Engineer: The target is the hemoglobin-like protein YjbI from Hyphomicrobiales, possibly just one domain of it: MNEVVQKGRSLYHELGGEEAIRRLVDIFYDIVEQDEDAAELHLLHRRGHGVAHSREEQFNYLCGFFGGPSYYVQKHGHSRLKEIHEHVAIGPELRDLWLKCMRQAVDKAELPERLQDLILRHFTFAAETTRNRE

The starting design is a 72-residue minibinder: SNEEEYSEEFVEEALKKIQEMIKKSKSKILKEISEEELRELIESKLSFVDPSMSPEEAKEKIVNAFKEGVPL

How does it sit?

Analyst: All the structures and outcomes here are computed, not measured. Binder I18, M21, I22, L30, I33 and F66 gather around target F125, while binder S27 and I29 meet target E128. Helix 3 lies along target L118, R121 and H122, with salt bridges from its E37 and E40 to that arginine. The binder's tail rests by target Y61, G64, F65 and R80.

Engineer: What does L41->M do in helix 3 of the binder?

Analyst: The predicted effect is positive, and this variant becomes the baseline. Leucine touches target R121 and H122; methionine also reaches L118 and F125. Its longer, flexible chain may follow this surface better. Elsewhere, binder E3 gains a salt bridge to target K7, and binder F66 leaves target H122.

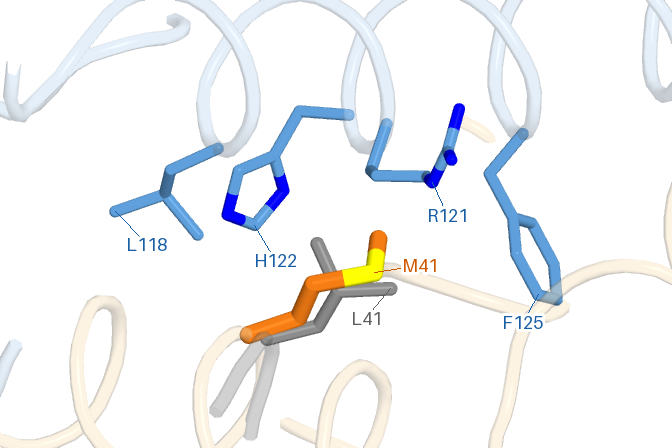
L41->M, with the old side chain in gray, the new one in orange, and target L118, R121, H122 and F125 in blue. Throughout, dashed lines are the polar contacts of just the one model drawn; some don't hold up in repeat predictions, and the text doesn't count them.

Engineer: How about I29->H in helix 2?

Analyst: That has a negative predicted effect, so isoleucine stays. Histidine keeps target T124 and hydrogen-bonds to D96, but gives up R95 and E128. Binder S27 also loses its hydrogen bond to target E128. The new polar contact apparently cannot replace isoleucine's nonpolar packing.

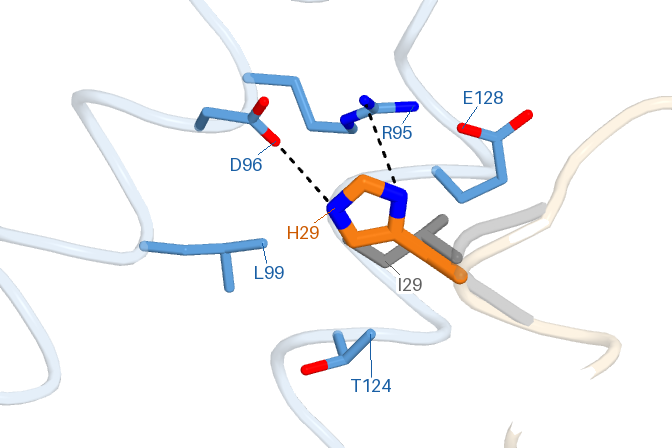
I29->H among target R95, D96, L99, T124 and E128.

Engineer: And I18->Y in helix 1?

Analyst: The predicted effect is negative. Either residue lies against target F125, so the local contact doesn't explain it. Binder L30 loses target T124 and the binder's salt bridge to target K7 disappears, hinting that the larger ring disturbs the wider fit.

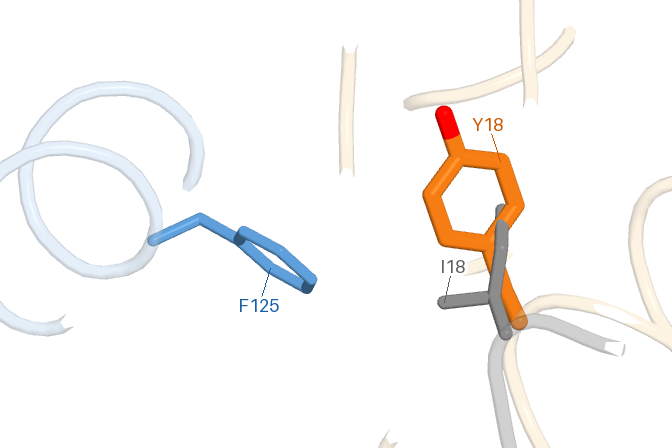
I18->Y beside target F125.

Engineer: What happens with V70->I in the tail?

Analyst: Its predicted effect is positive, and it joins M41 in the baseline. Valine touches target R80, whereas isoleucine, in a shifted pose, settles among target Y61, L62, F65, W98, F123, A126 and A127, with its backbone hydrogen-bonded to T130. Burial in this hydrophobic pocket probably drives the gain. Binder K45 also gains a hydrogen bond to the backbone of target F65, as does binder E68 to target S79.

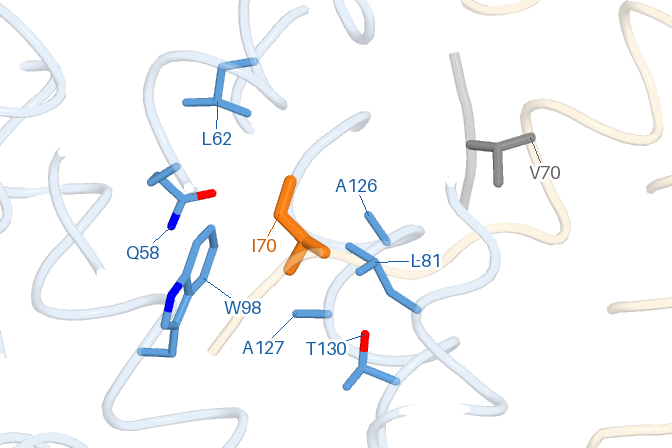
V70->I, with the old binder laid onto the new pose, amid target Q58, L62, L81, W98, A126, A127 and T130.

Engineer: What about L30->F in helix 2?

Analyst: The prediction is neutral, and leucine remains. Phenylalanine keeps target F125 and E128 and adds T129. Binder I33 gains contact with target F125 while binder I18 loses it, so the ring may simply redistribute the packing.

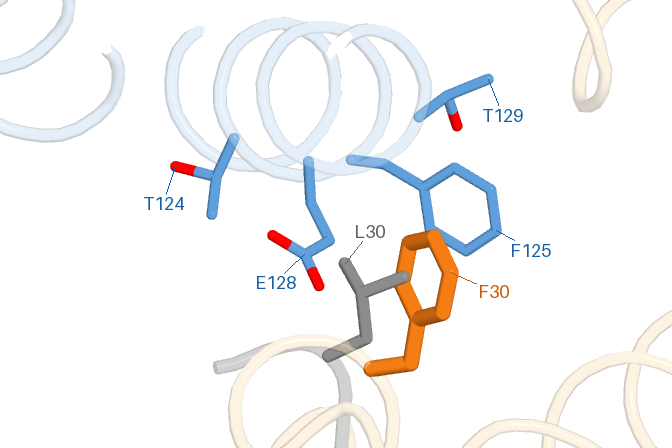
L30->F near target T124, F125, E128 and T129.

Engineer: How does S44->I fare in helix 3?

Analyst: The predicted effect is strongly negative. Serine touches target L11 and hydrogen-bonds to H122. Isoleucine contacts target L11 and L118 but has no hydroxyl for that bond. The pose shifts, and the hydrogen bonds from binder K45 and E68 go too. This spot seems to need a small polar side chain.

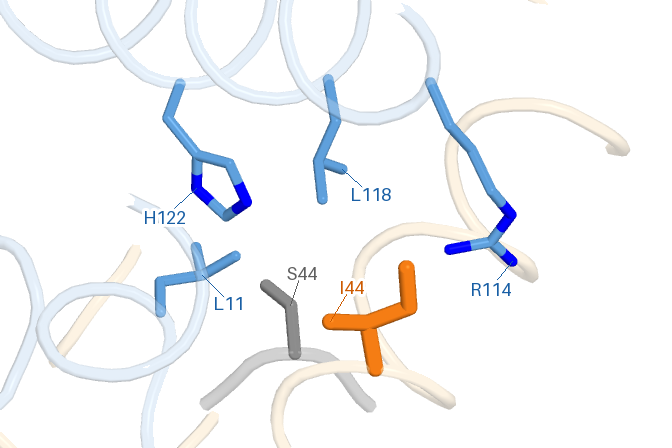
S44->I with target L11, R114, L118 and H122.

Engineer: Back in helix 2, what does I29->Y give?

Analyst: A negative predicted effect. Tyrosine keeps target R95 and hydrogen-bonds to D96, but loses T124 and E128. As with histidine, reaching target D96 looks like poor compensation for isoleucine's fit.

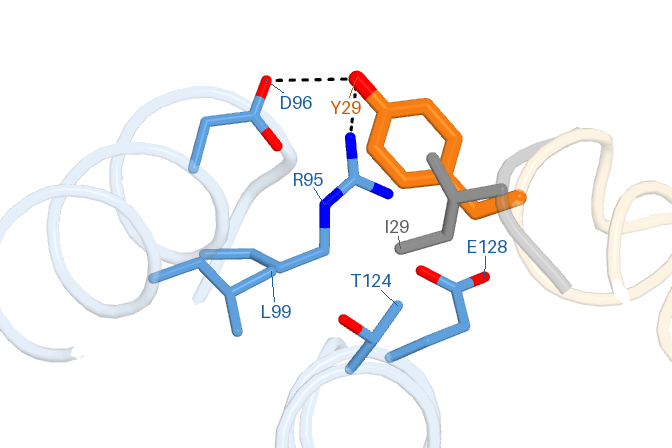
I29->Y among target R95, D96, L99, T124 and E128.

Engineer: And G69->L in the tail?

Analyst: This replacement comes out negative in the prediction. Glycine's backbone hydrogen bond to target Y61 gives way to leucine contacts with target F125 and T129, and the pose moves. Glycine may allow a backbone shape or close approach that leucine cannot.

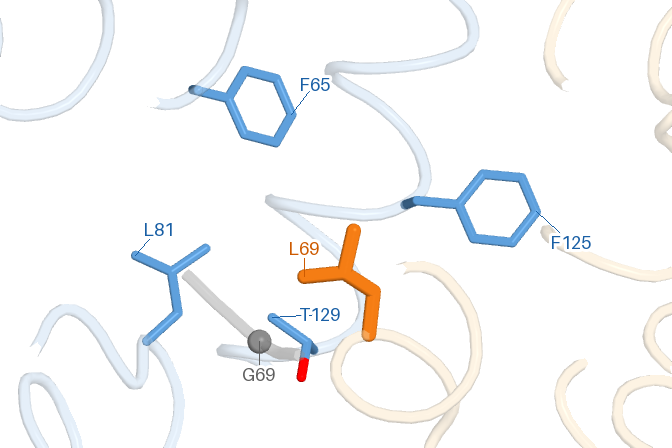
G69->L, with the old binder overlaid on the new pose, near target F65, L81, F125 and T129.

Engineer: What comes of P71->H, further along the tail?

Analyst: The predicted effect is neutral, so proline is retained. Proline lies against target Q58, Y61 and L81, with a backbone hydrogen bond to Q58. In a shifted pose, histidine meets target Y61, G64, F65 and S79, bonding to the backbones of Y61 and F65 and, through its own backbone, to S79. The new contacts may roughly repay those lost.

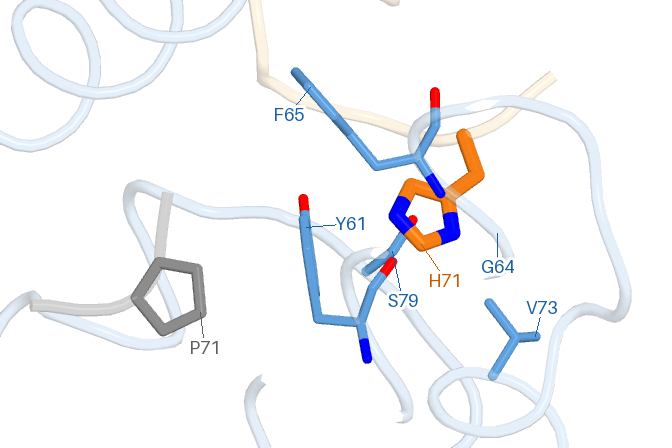
P71->H, with the old binder laid onto the new pose, beside target Y61, G64, F65, V73 and S79.

Engineer: How about S7->D in the opening loop?

Analyst: It is predicted to be neutral and isn't kept. Neither residue has a lasting contact with the target, so the added charge seems to find no partner.

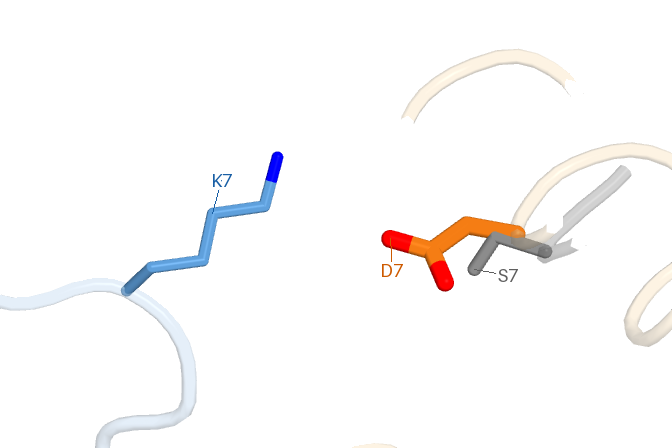
S7->D with target K7.

Engineer: And L72->R at the C-terminus?

Analyst: The computed effect is neutral, and leucine stays. Leucine nestles against target I90, W98 and T130, with a backbone hydrogen bond to H45; arginine only grazes target S70 and V73. The pose shifts and binder I70 loses target Y61 and W98, while binder V49 and K67 pick up target K7 and T129, respectively. The contacts don't readily explain why so much change costs so little.

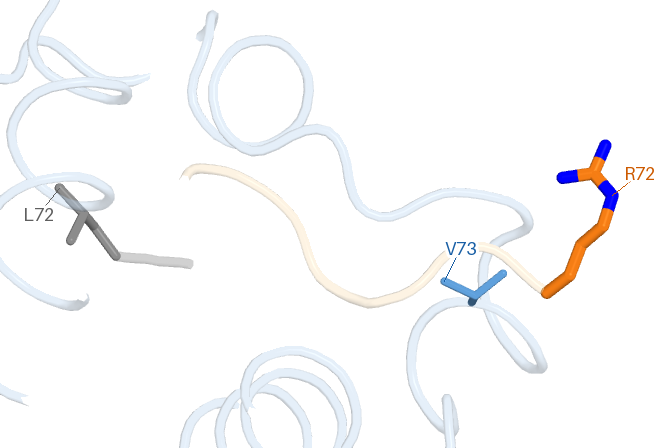
L72->R, with the old binder overlaid on the new pose, near target V73.

Engineer: What does F48->V do in helix 3?

Analyst: Here the predicted effect is negative. Phenylalanine covers target F66 and G67, whereas valine touches target S10 instead. The pose moves, and binder K45 loses its bond to target F65. Valine is probably too short to fill the ring's place.

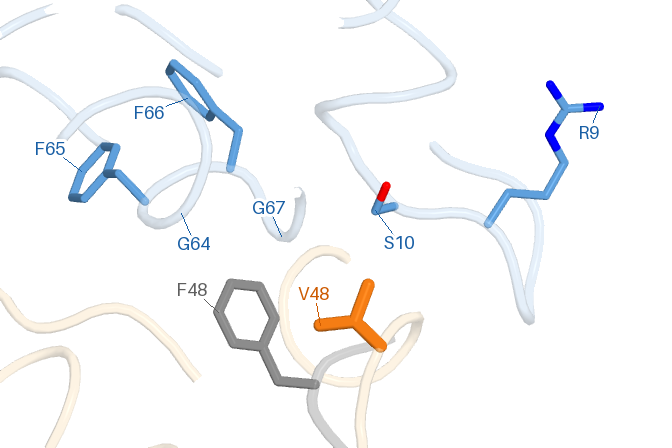
F48->V with target R9, S10, G64, F65, F66 and G67.

Engineer: What about K26->R, in the loop between helices 1 and 2?

Analyst: The predicted effect is positive, so the baseline now carries R26, M41 and I70. Neither lysine nor arginine holds a steady contact with the target, and binder E68 loses its hydrogen bond to target S79. The contacts leave this gain unexplained.

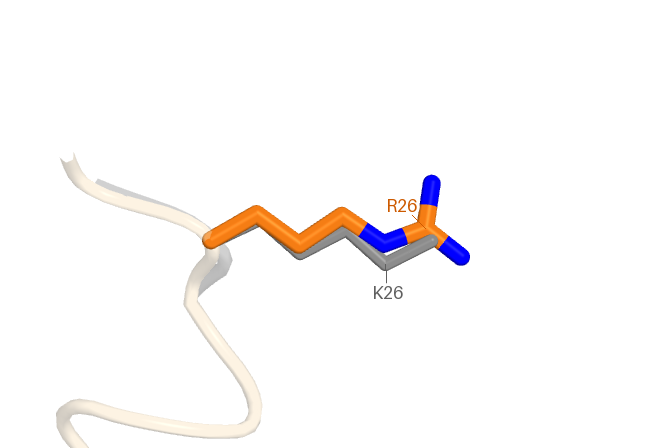
K26->R, with no target residue close enough to draw.

Engineer: And S1->A at the N-terminus?

Analyst: Neutral in the prediction, leaving the baseline as it is. Neither serine nor alanine engages the target consistently.

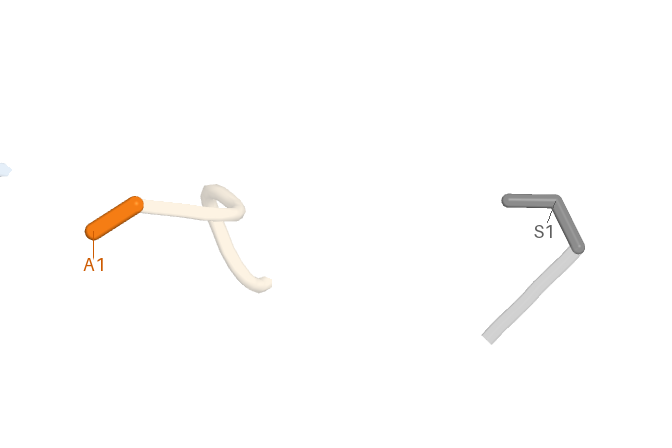
S1->A, with the old binder laid onto the new pose and no target residue close enough to draw.

Engineer: How does I29->N fare in helix 2?

Analyst: It has a large negative predicted effect. Isoleucine's packing against target R95, T124 and E128 dwindles to glancing contact with D96, L99 and T124, and binder S27 loses its bond to target E128. Histidine, tyrosine and asparagine all forfeit the packing against that glutamate, which suggests a branched nonpolar residue best fits the carbon-rich stems of these polar target side chains.

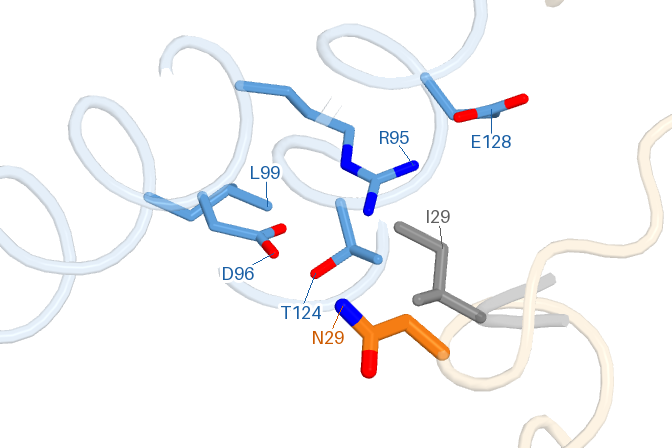
I29->N among target R95, D96, L99, T124 and E128.

Engineer: What does E4->D give in the opening loop?

Analyst: A neutral predicted effect, so glutamate stays. It brushes target V4, V5 and Q6, and aspartate brushes V5 and Q6. Shortening such a peripheral side chain while keeping its charge appears to matter little.

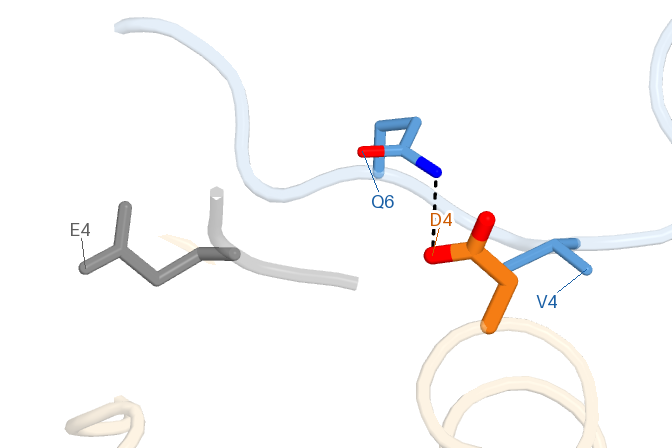
E4->D, with the old binder overlaid on the new pose, near target V4 and Q6.

Engineer: And P51->S, in the loop after helix 3?

Analyst: That variant is predicted to be neutral and isn't carried forward. Neither residue makes a persistent target contact, and proline's rigidity seems dispensable here.

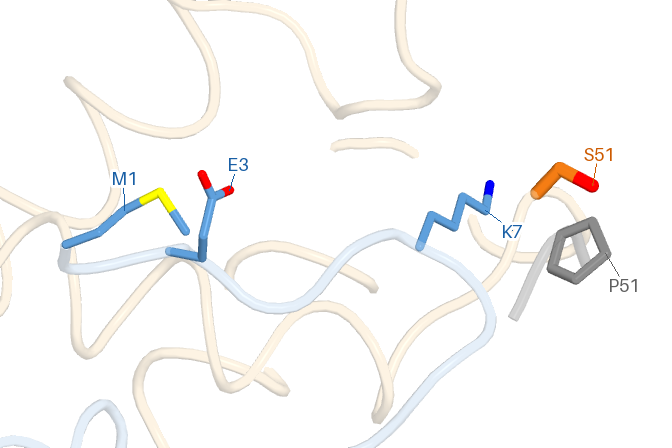
P51->S with target M1, E3 and K7.

Engineer: What happens with P71->L in the tail?

Analyst: The predicted effect is strongly negative. Proline's contacts with target Q58, Y61 and L81 vanish, leaving leucine against target F65 in a shifted pose. Binder I70 loses target Y61, and binder K45 its bond to target F65. Histidine also shifts the pose but is tolerated, perhaps because it supplies side-chain hydrogen bonds that leucine cannot.

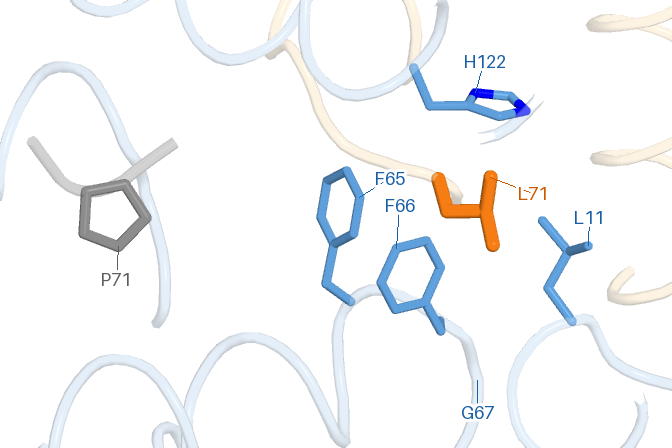
P71->L, with the old binder laid onto the new pose, alongside target L11, F65, F66, G67 and H122.

Engineer: How about N2->V near the N-terminus?

Analyst: Its predicted effect is neutral, and asparagine remains. Neither residue settles against the target, so the added hydrophobicity seems to go unused.

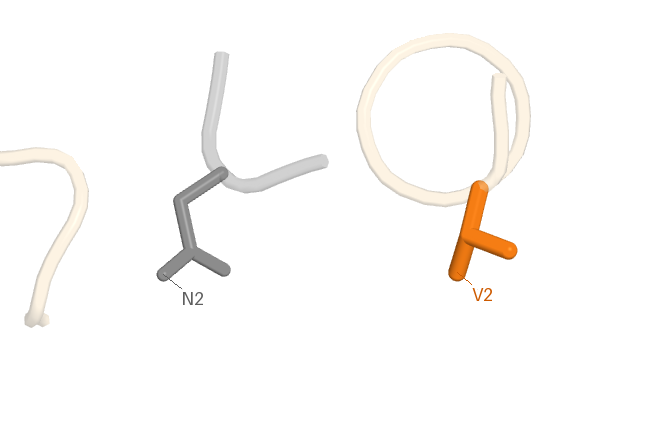
N2->V, with the old binder overlaid on the new pose and no target residue close enough to draw.

Engineer: Which design is best overall?

Analyst: K26->R/L41->M/V70->I, which is predicted to be far better than the start and has a confidently modelled interface: SNEEEYSEEFVEEALKKIQEMIKKSRSKILKEISEEELREMIESKLSFVDPSMSPEEAKEKIVNAFKEGIPL

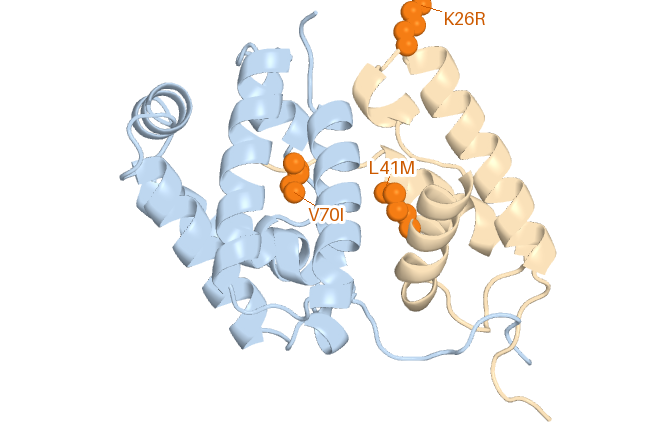
The whole final complex, with the target in pale blue, the binder in pale orange, and the side chains from K26->R/L41->M/V70->I as orange spheres.

Engineer: So what does this target want from a binder?

Analyst: The predictions favor hydrophobic side chains in the pocket lined by target Y61, L62, W98 and F123, and around target F125. Isoleucine at binder position 70 fills the pocket, flanked by glycine at 69 and proline at 71, where histidine is also tolerated. Methionine at binder position 41 spans target R121, H122 and F125, with binder I18, I22, L30 and F66 sharing that ring.

Around these, they favor branched, nonpolar isoleucine at binder position 29, a small hydrogen-bonding serine at 44 facing target H122, and an aromatic ring at 48. The best design also keeps salt bridges from binder E37 and E40 to target R121, though no variant tests them. Arginine at binder position 26 is favored for no visible reason.

They disfavor trading the packing at binder position 29 for polar groups, putting bulkier residues at 18, 44 or 69, shrinking 48, and placing leucine at 71. The replacements near the binder's N-terminus and at 30, 51 and 72 make little predicted difference.